Editing a minibinder against flagellar protein FliS

Target, FliS from an unclassified Lachnospiraceae bacterium: MNKEKKQEFTARVVNANRSELIVIMYDLIYAYMEDARNDYEKDDWEAVKVDFDHMETVIRRLVRDLNHTYKVADELYALYQFCLRQIAKSRVKKELSGMEDAKSVLDNLYVGMKGMAKEDDSTPMMRNSQQVVAGLTYGKSSLSEMQLGDNNRGFYA

Starting binder, 63 residues: SRREKFKSLVRKVKKKAGDEILFVVNFIEFFYDLVVDDDDDDDPGDPSYQMLMQALSIILALN

The site is mostly helical, with a hydrophobic surface (target Phe9, Val13, Leu21, Met25 and Leu28) bordered by basic residues. The binder's second helix lays Phe27, Phe30, Phe31 and Leu34 along it, its third helix covers target Thr10, and its loop residues Asp41 and Asp46 pair with target Lys3. Every structure and binding effect here is computed, not measured. Each variant is built from the best design so far, called the reference, and its edits carry forward only if it replaces that reference.

1. For predicted binding, changing phenylalanine 23 to tryptophan and valine 35 to lysine is very harmful. Trp23 keeps target Arg18 and adds Leu21, Ile22 and Asp65. Lys35, however, only grazes the target, where valine packed against its Lys6 and Leu28 and made a backbone hydrogen bond to Lys6. That loss may outweigh the larger ring's gains.

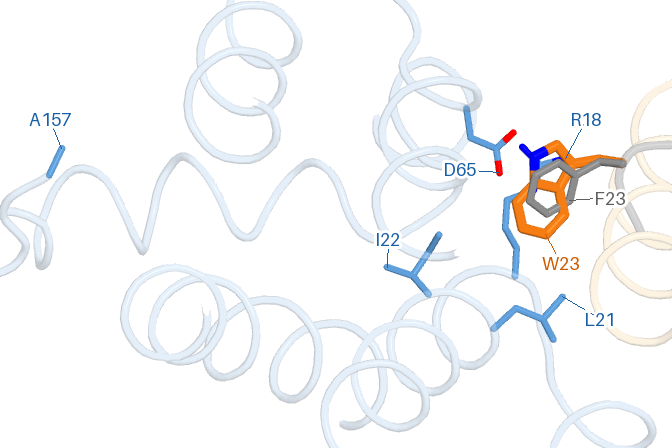
Phenylalanine 23 to tryptophan near target Arg18, Leu21, Ile22 and Asp65, with the old side chain gray, the new one orange and target residues blue. Here and below, any dashes link polar atoms that lie close in one sampled model; the description keeps to bonds found in a majority of the models.

2. Modelled binding after valine 24 to tyrosine and leucine 52 to glutamine moves sharply downward from the reference. Tyr24 leaves target Met125 and Met126 to hydrogen bond with the backbone of Val13 and Val14, while Gln52 stays against target Thr10. Trading nonpolar packing for polar groups, which are costly to remove from water, may explain the drop.

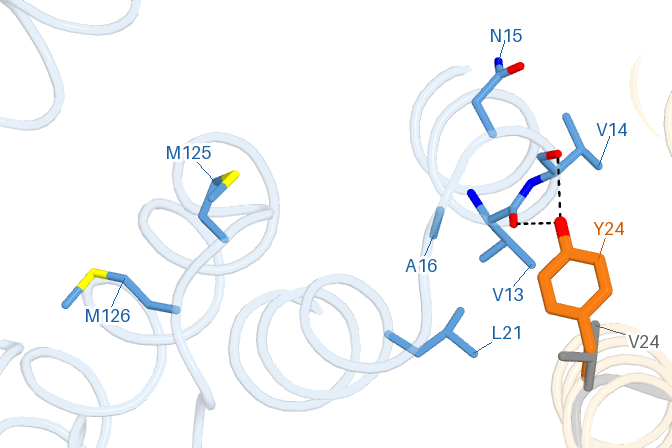
Valine 24 to tyrosine, with target Val13, Val14, Leu21, Met125 and Met126.

3. The variant with phenylalanine 27 to glutamate, aspartate 46 to alanine and leucine 62 to valine is predicted to be strongly detrimental. It cannot be placed reliably on the target. In the reference, Phe27 rests on target Val13, Leu21 and Met25, probably a poor home for a charge, and Ala46 cannot keep the salt bridge to target Lys3.

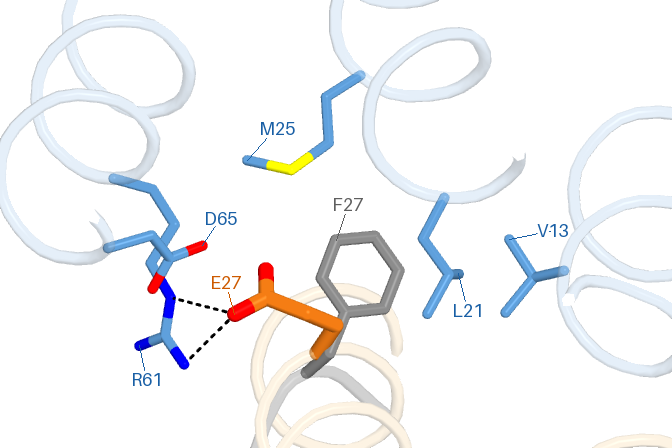
Phenylalanine 27 to glutamate, with target Val13, Leu21 and Met25.

4. Predicted affinity (valine 24 to proline, phenylalanine 27 to tryptophan, leucine 34 to glutamine): a steep decline from the reference. The bound arrangement is too uncertain to read contacts from. Proline could distort the second helix, tryptophan could crowd its site, and glutamine gives up a nonpolar side chain beside target Tyr32.

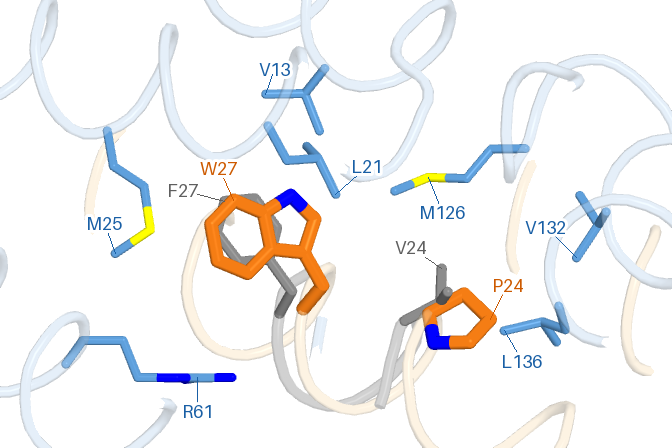
Phenylalanine 27 to tryptophan and valine 24 to proline, with target Val13, Leu21, Met25 and Met126.

5. Changing leucine 34 to isoleucine and serine 48 to asparagine is harmful to computed binding. Both positions keep their partners and add hydrogen bonds, from the Ile34 backbone to target Tyr32 and from Asn48 to the backbone of target Gln7. The binder shifts on the site, but the contacts do not explain the decline.

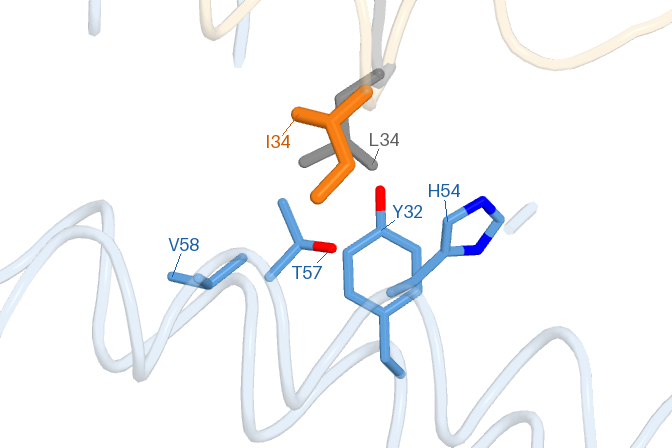
Leucine 34 to isoleucine, with target Tyr32, His54 and Thr57.

6. With phenylalanine 30 to methionine, aspartate 46 to tyrosine and leucine 52 to phenylalanine, modelled binding falls far below the reference. Met30 loses target Thr57, while Phe52 reaches past target Thr10 to Val13 and Met126. The binder moves, losing both salt bridges to target Lys3 and the hydrogen bond to Lys6. The added packing apparently cannot compensate.

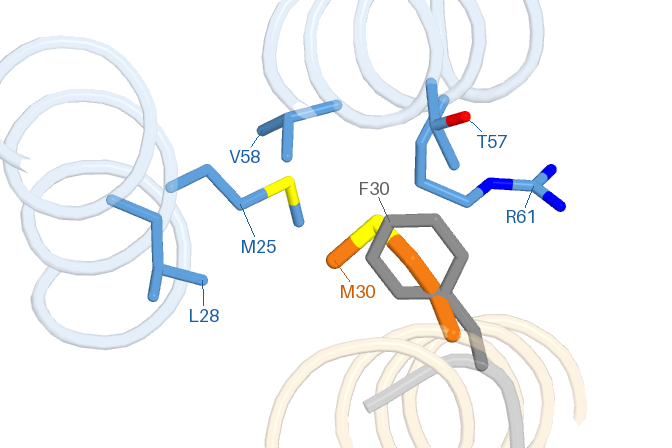
Phenylalanine 30 to methionine, with target Thr57, Val58 and Arg61.

7. For phenylalanine 31 to tyrosine, serine 48 to histidine and leucine 52 to valine, the computed verdict is strongly detrimental. Tyr31 keeps the ring's packing and adds hydrogen bonds to target Lys6 and Thr10. His48 loses serine's hydrogen bond to that threonine, Val52 hardly reaches it, and the binder shifts. A poorer fit around target Thr10 is a plausible cause.

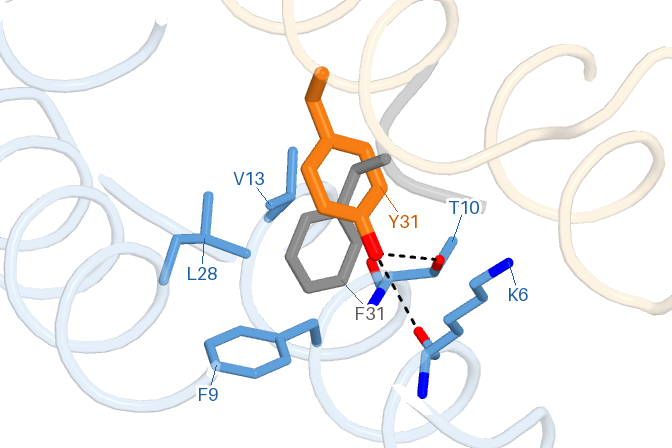
Phenylalanine 31 to tyrosine, with target Lys6, Phe9, Thr10, Val13 and Leu28.

8. Expected affinity (phenylalanine 30 to histidine, phenylalanine 31 to methionine, aspartate 41 to serine): a large decline. No dependable complex emerges. The edits replace two phenyl rings that cover target Phe9, Val13, Leu28 and Val58 between them, and remove a charge paired with target Lys3. Any of these losses could contribute.

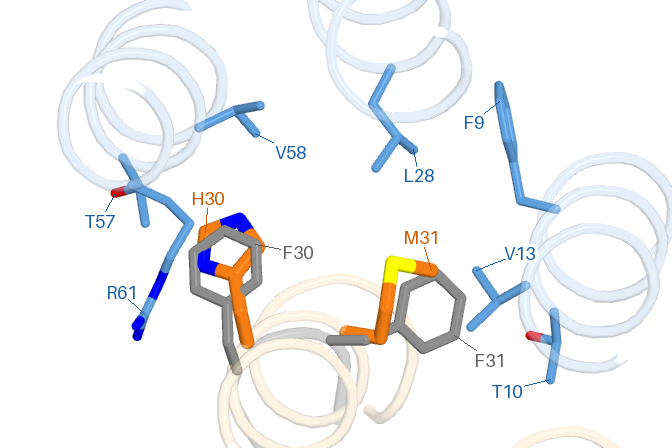
Phenylalanine 31 to methionine and phenylalanine 30 to histidine, with target Phe9, Val13, Leu28 and Val58.

9. Together, phenylalanine 27 to alanine, methionine 51 to leucine and leucine 62 to phenylalanine harm predicted binding. Ala27 retains target Leu21 but no longer reaches Val13 or Met25. Leu51 adds target Val14, and Phe62 only brushes the surface. The missing ring is the likeliest cost, although Asp41 also loses its salt bridge to target Lys3.

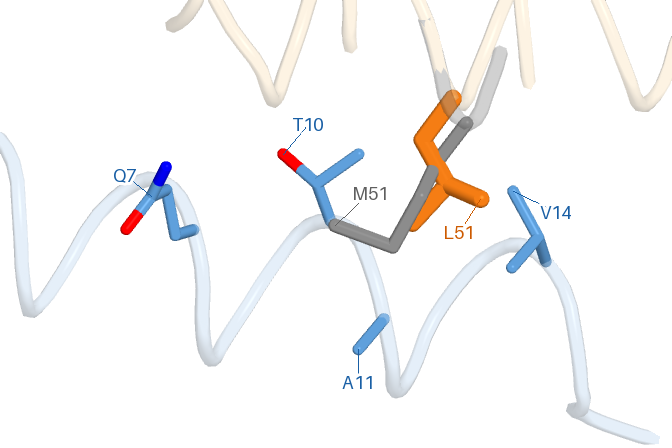
Methionine 51 to leucine, with target Thr10, Ala11 and Val14.

10. Modelled binding after phenylalanine 27 to tryptophan, isoleucine 28 to glutamine and methionine 51 to leucine drops steeply. The binder's placement is doubtful, so only the old contacts offer clues. Tryptophan may be too bulky for the space Phe27 fills, and polar glutamine may suit target Met126 less well than isoleucine does.

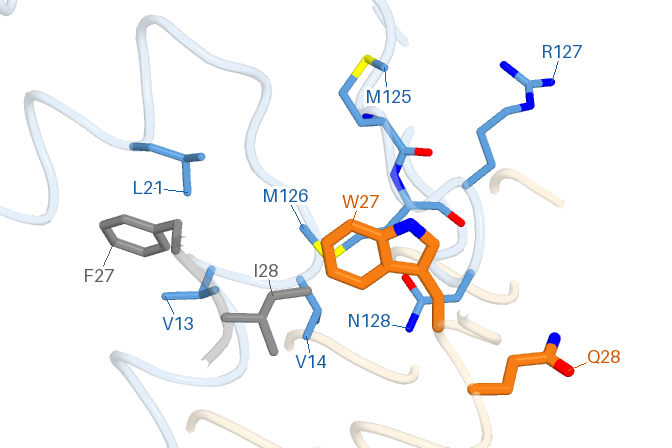
Phenylalanine 27 to tryptophan and isoleucine 28 to glutamine, laid onto the reference pose, with target Val13, Leu21 and Met126.

11. The variant with phenylalanine 31 to leucine and valine 35 to phenylalanine is computed to be detrimental. Leu31 holds only target Val13, giving up Phe9, Thr10 and Leu28. Phe35 keeps valine's contacts and adds target Met1, but the binder shifts and its Asp41 salt bridge and Ser48 hydrogen bond break. A ring at position 35 seems no substitute for one at 31.

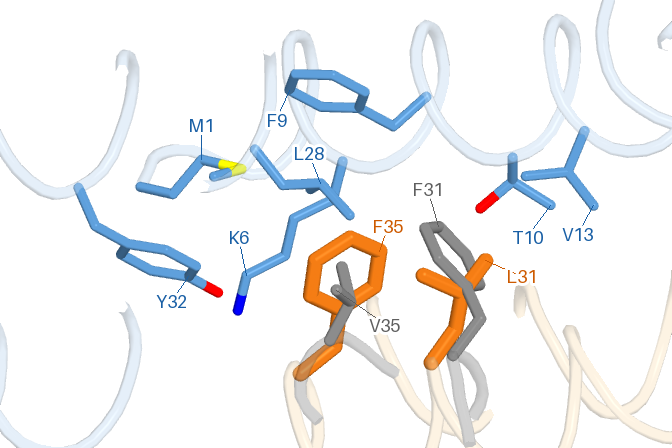
Valine 35 to phenylalanine and phenylalanine 31 to leucine, with target Met1, Lys6, Phe9, Val13 and Leu28.

12. Predicted affinity (phenylalanine 30 to tryptophan, phenylalanine 31 to methionine, isoleucine 59 to methionine): far below the reference. There is no trustworthy bound structure. Binder Ile59 is marginal to the interface, whereas Phe31 is central. Variant 8 also carries Met31 and fares similarly, which casts suspicion on that edit without isolating it.

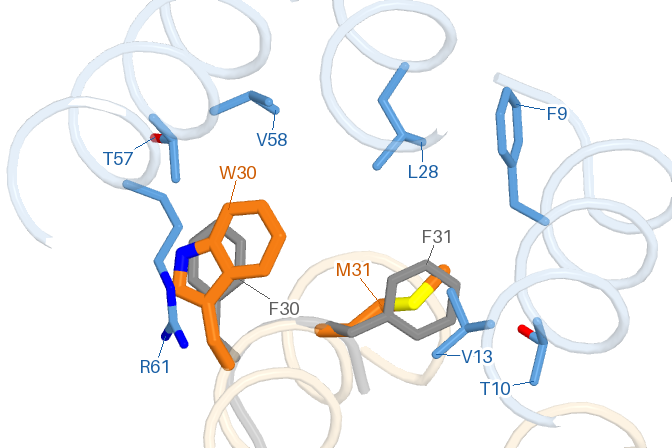
Phenylalanine 31 to methionine and phenylalanine 30 to tryptophan, with target Phe9, Val13, Leu28 and Arg61.

13. For modelled binding, phenylalanine 27 to leucine with leucine 34 to glutamate is very harmful. The binder finds no well-defined position. Leucine may underfill the space against target Val13, Leu21 and Met25, while glutamate brings a charge to where Leu34 lay against target Tyr32, His54 and Thr57.

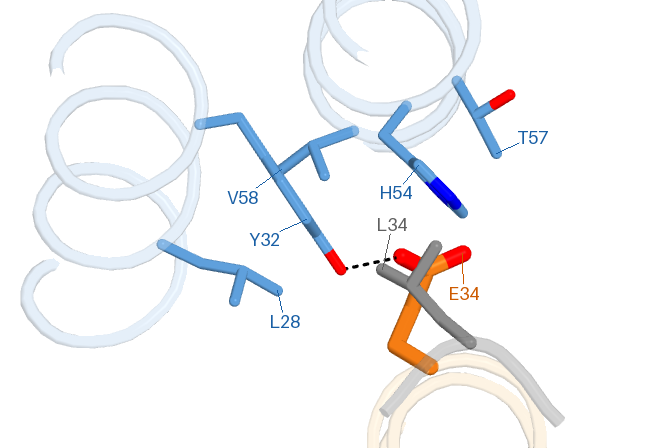
Leucine 34 to glutamate, with target Tyr32, His54 and Thr57.

14. Computed binding after phenylalanine 23 to tyrosine and asparagine 26 to aspartate moves upward. Tyr23 stays against target Arg18, adds Leu21 and hydrogen bonds to Asp65. Asn26 scarcely met target Arg61, but Asp26 forms salt bridges with both Arg61 and Arg64. Either edit or both may help, by matching the polar rim while sparing the hydrophobic centre. This variant becomes the reference.

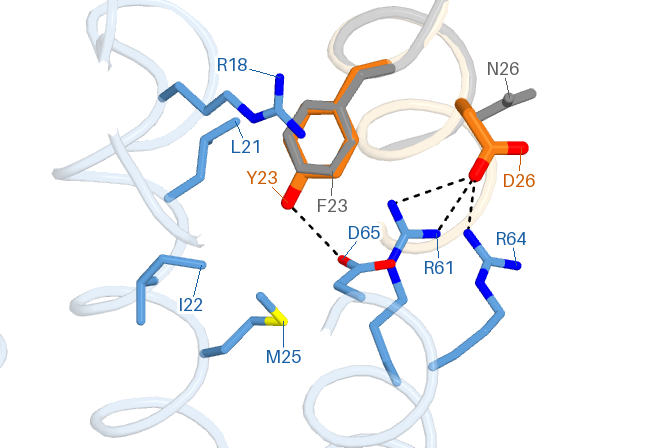
Phenylalanine 23 to tyrosine and asparagine 26 to aspartate, with target Arg18, Arg61, Arg64 and Asp65.

15. For glutamate 20 to threonine, isoleucine 21 to threonine and phenylalanine 30 to tryptophan, the predicted verdict is inconsequential. Trp30 extends beyond target Val58 and Arg61 to Met25, Leu28 and Thr57. Neither new threonine holds the target, and salt bridges from binder positions 20 and 46, to target Arg18 and Lys3, disappear. Gains and losses may roughly cancel, and the reference stands.

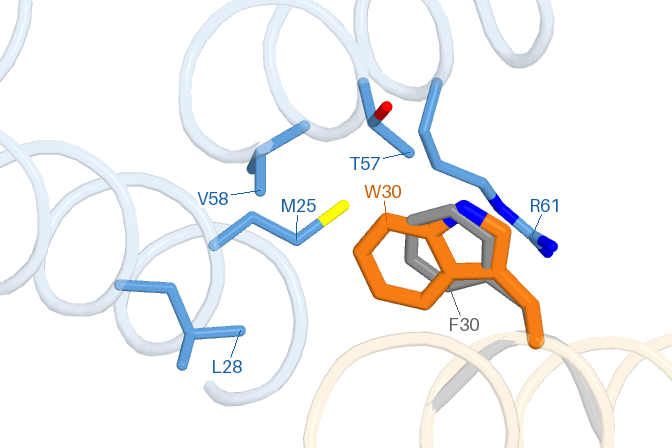
Phenylalanine 30 to tryptophan, with the old binder laid onto the new pose beside target Met25, Leu28, Val58 and Arg61.

16. Expected affinity (phenylalanine 27 to glutamine, asparagine 63 to histidine): a large decline. Gln27 gives up target Val13 and Met25 for hydrogen bonds to Arg61 and Asp65, and binder Tyr23 loses its hold on that aspartate. His63 newly touches target Gln130. These contacts appear not to replace the ring's hydrophobic packing.

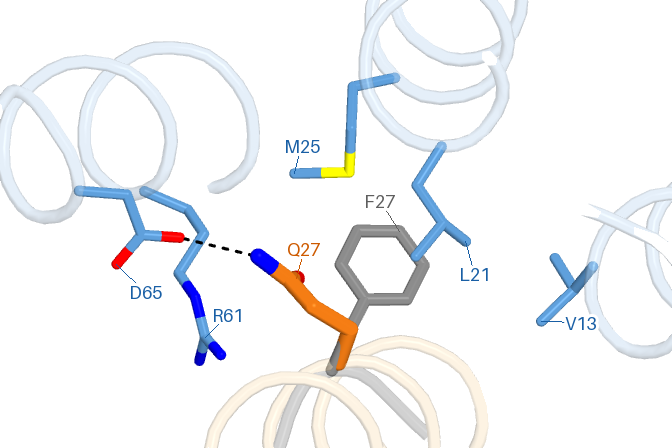
Phenylalanine 27 to glutamine, with target Val13, Leu21, Met25, Arg61 and Asp65.

17. Changing glutamate 20 to aspartate, phenylalanine 30 to tryptophan and leucine 62 to alanine is beneficial for predicted binding. Trp30 again adds target Met25, Leu28 and Thr57, while Asp20 and Ala62 make no lasting contact. Binder positions 20 and 46 lose their salt bridges, but Asp19 gains one with target Lys140. Since variant 15 also has Trp30, the ring cannot take sole credit. All three edits join the reference.

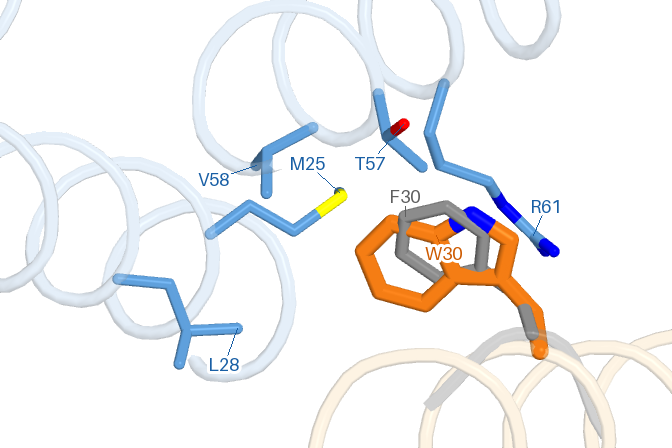
Phenylalanine 30 to tryptophan, with target Met25, Leu28, Thr57, Val58 and Arg61.

18. Modelled binding after aspartate 20 to tyrosine, phenylalanine 27 to tryptophan and isoleucine 28 to methionine moves far downward. Tyr20 gains packing around target Met125 and a hydrogen bond to its backbone, and Trp27 and Met28 keep their predecessors' partners. However, Asp19 loses target Lys140 and Trp30 loses target Leu28, the latter perhaps because neighbouring tryptophans crowd each other.

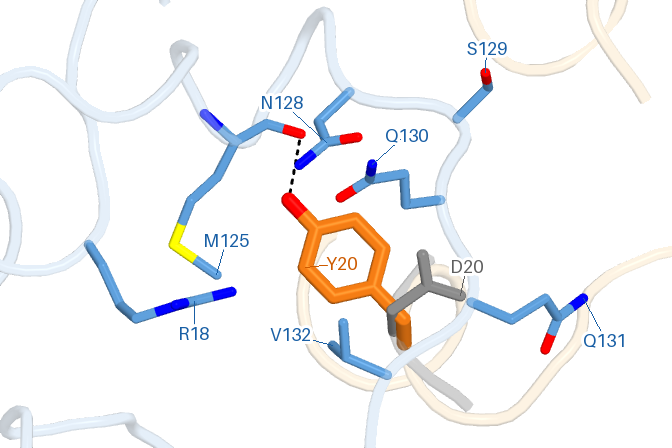
Aspartate 20 to tyrosine, with target Met125, Asn128, Gln131 and Val132.

19. The variant with aspartate 19 to tyrosine, phenylalanine 27 to glutamine and aspartate 41 to glutamate is predicted to be strongly detrimental. How it would sit on the target is unresolved. Glu41 keeps its charge, but Tyr19 cannot form the salt bridge to target Lys140, and losing the Phe27 ring probably costs packing, as in variant 16.

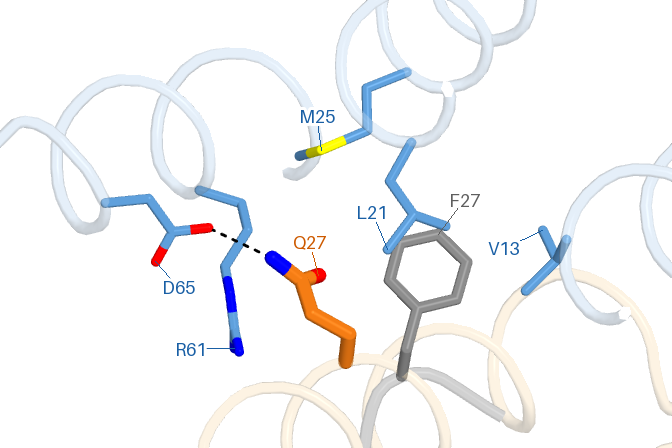
Phenylalanine 27 to glutamine, with target Val13, Leu21 and Met25.

The best design overall is variant 17: SRREKFKSLVRKVKKKAGDDILYVVDFIEWFYDLVVDDDDDDDPGDPSYQMLMQALSIILAAN

It differs from the start at Asp20, Tyr23, Asp26, Trp30 and Ala62. It is predicted to bind better than the starting design, and its interface is modelled with confidence.

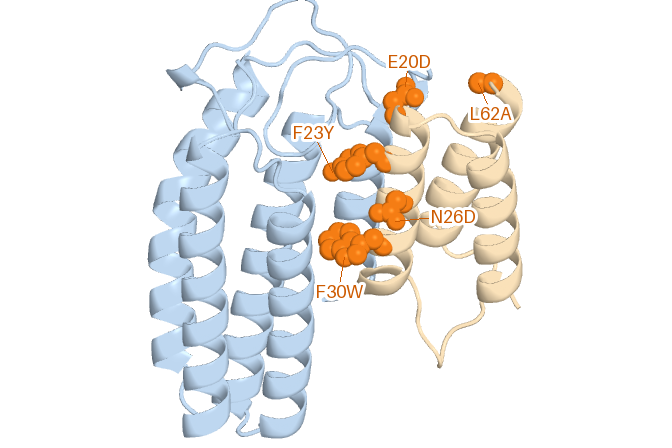
The final complex, with the target pale blue, the binder pale orange and side chains that differ from the start as orange spheres.

The predictions favor a hydrophobic face on the binder's second helix. Phe27 lies on target Val13, Leu21 and Met25, Phe31 on target Phe9, Thr10, Val13 and Leu28, and Leu34 on target Tyr32, His54 and Thr57. Position 30 takes phenylalanine or tryptophan, with tryptophan covering more surface. Compact nonpolar residues at 24, 28 and 35 flank this face, while Ser48, Met51 and Leu52 on the third helix surround target Thr10.

At the rim, the predictions favor complementary polar groups: a tyrosine at 23 for target Asp65, an aspartate at 26 for target Arg61 and Arg64, and acids at 19 and 41 for target Lys140 and Lys3. They disfavor replacing Phe27 or Phe31, even conservatively, and putting polar or charged side chains on the hydrophobic face. Extra hydrogen bonds bring no predicted gain in variants that shift the binder or give up central packing. Because every variant combines edits, each of these single-position preferences remains an inference.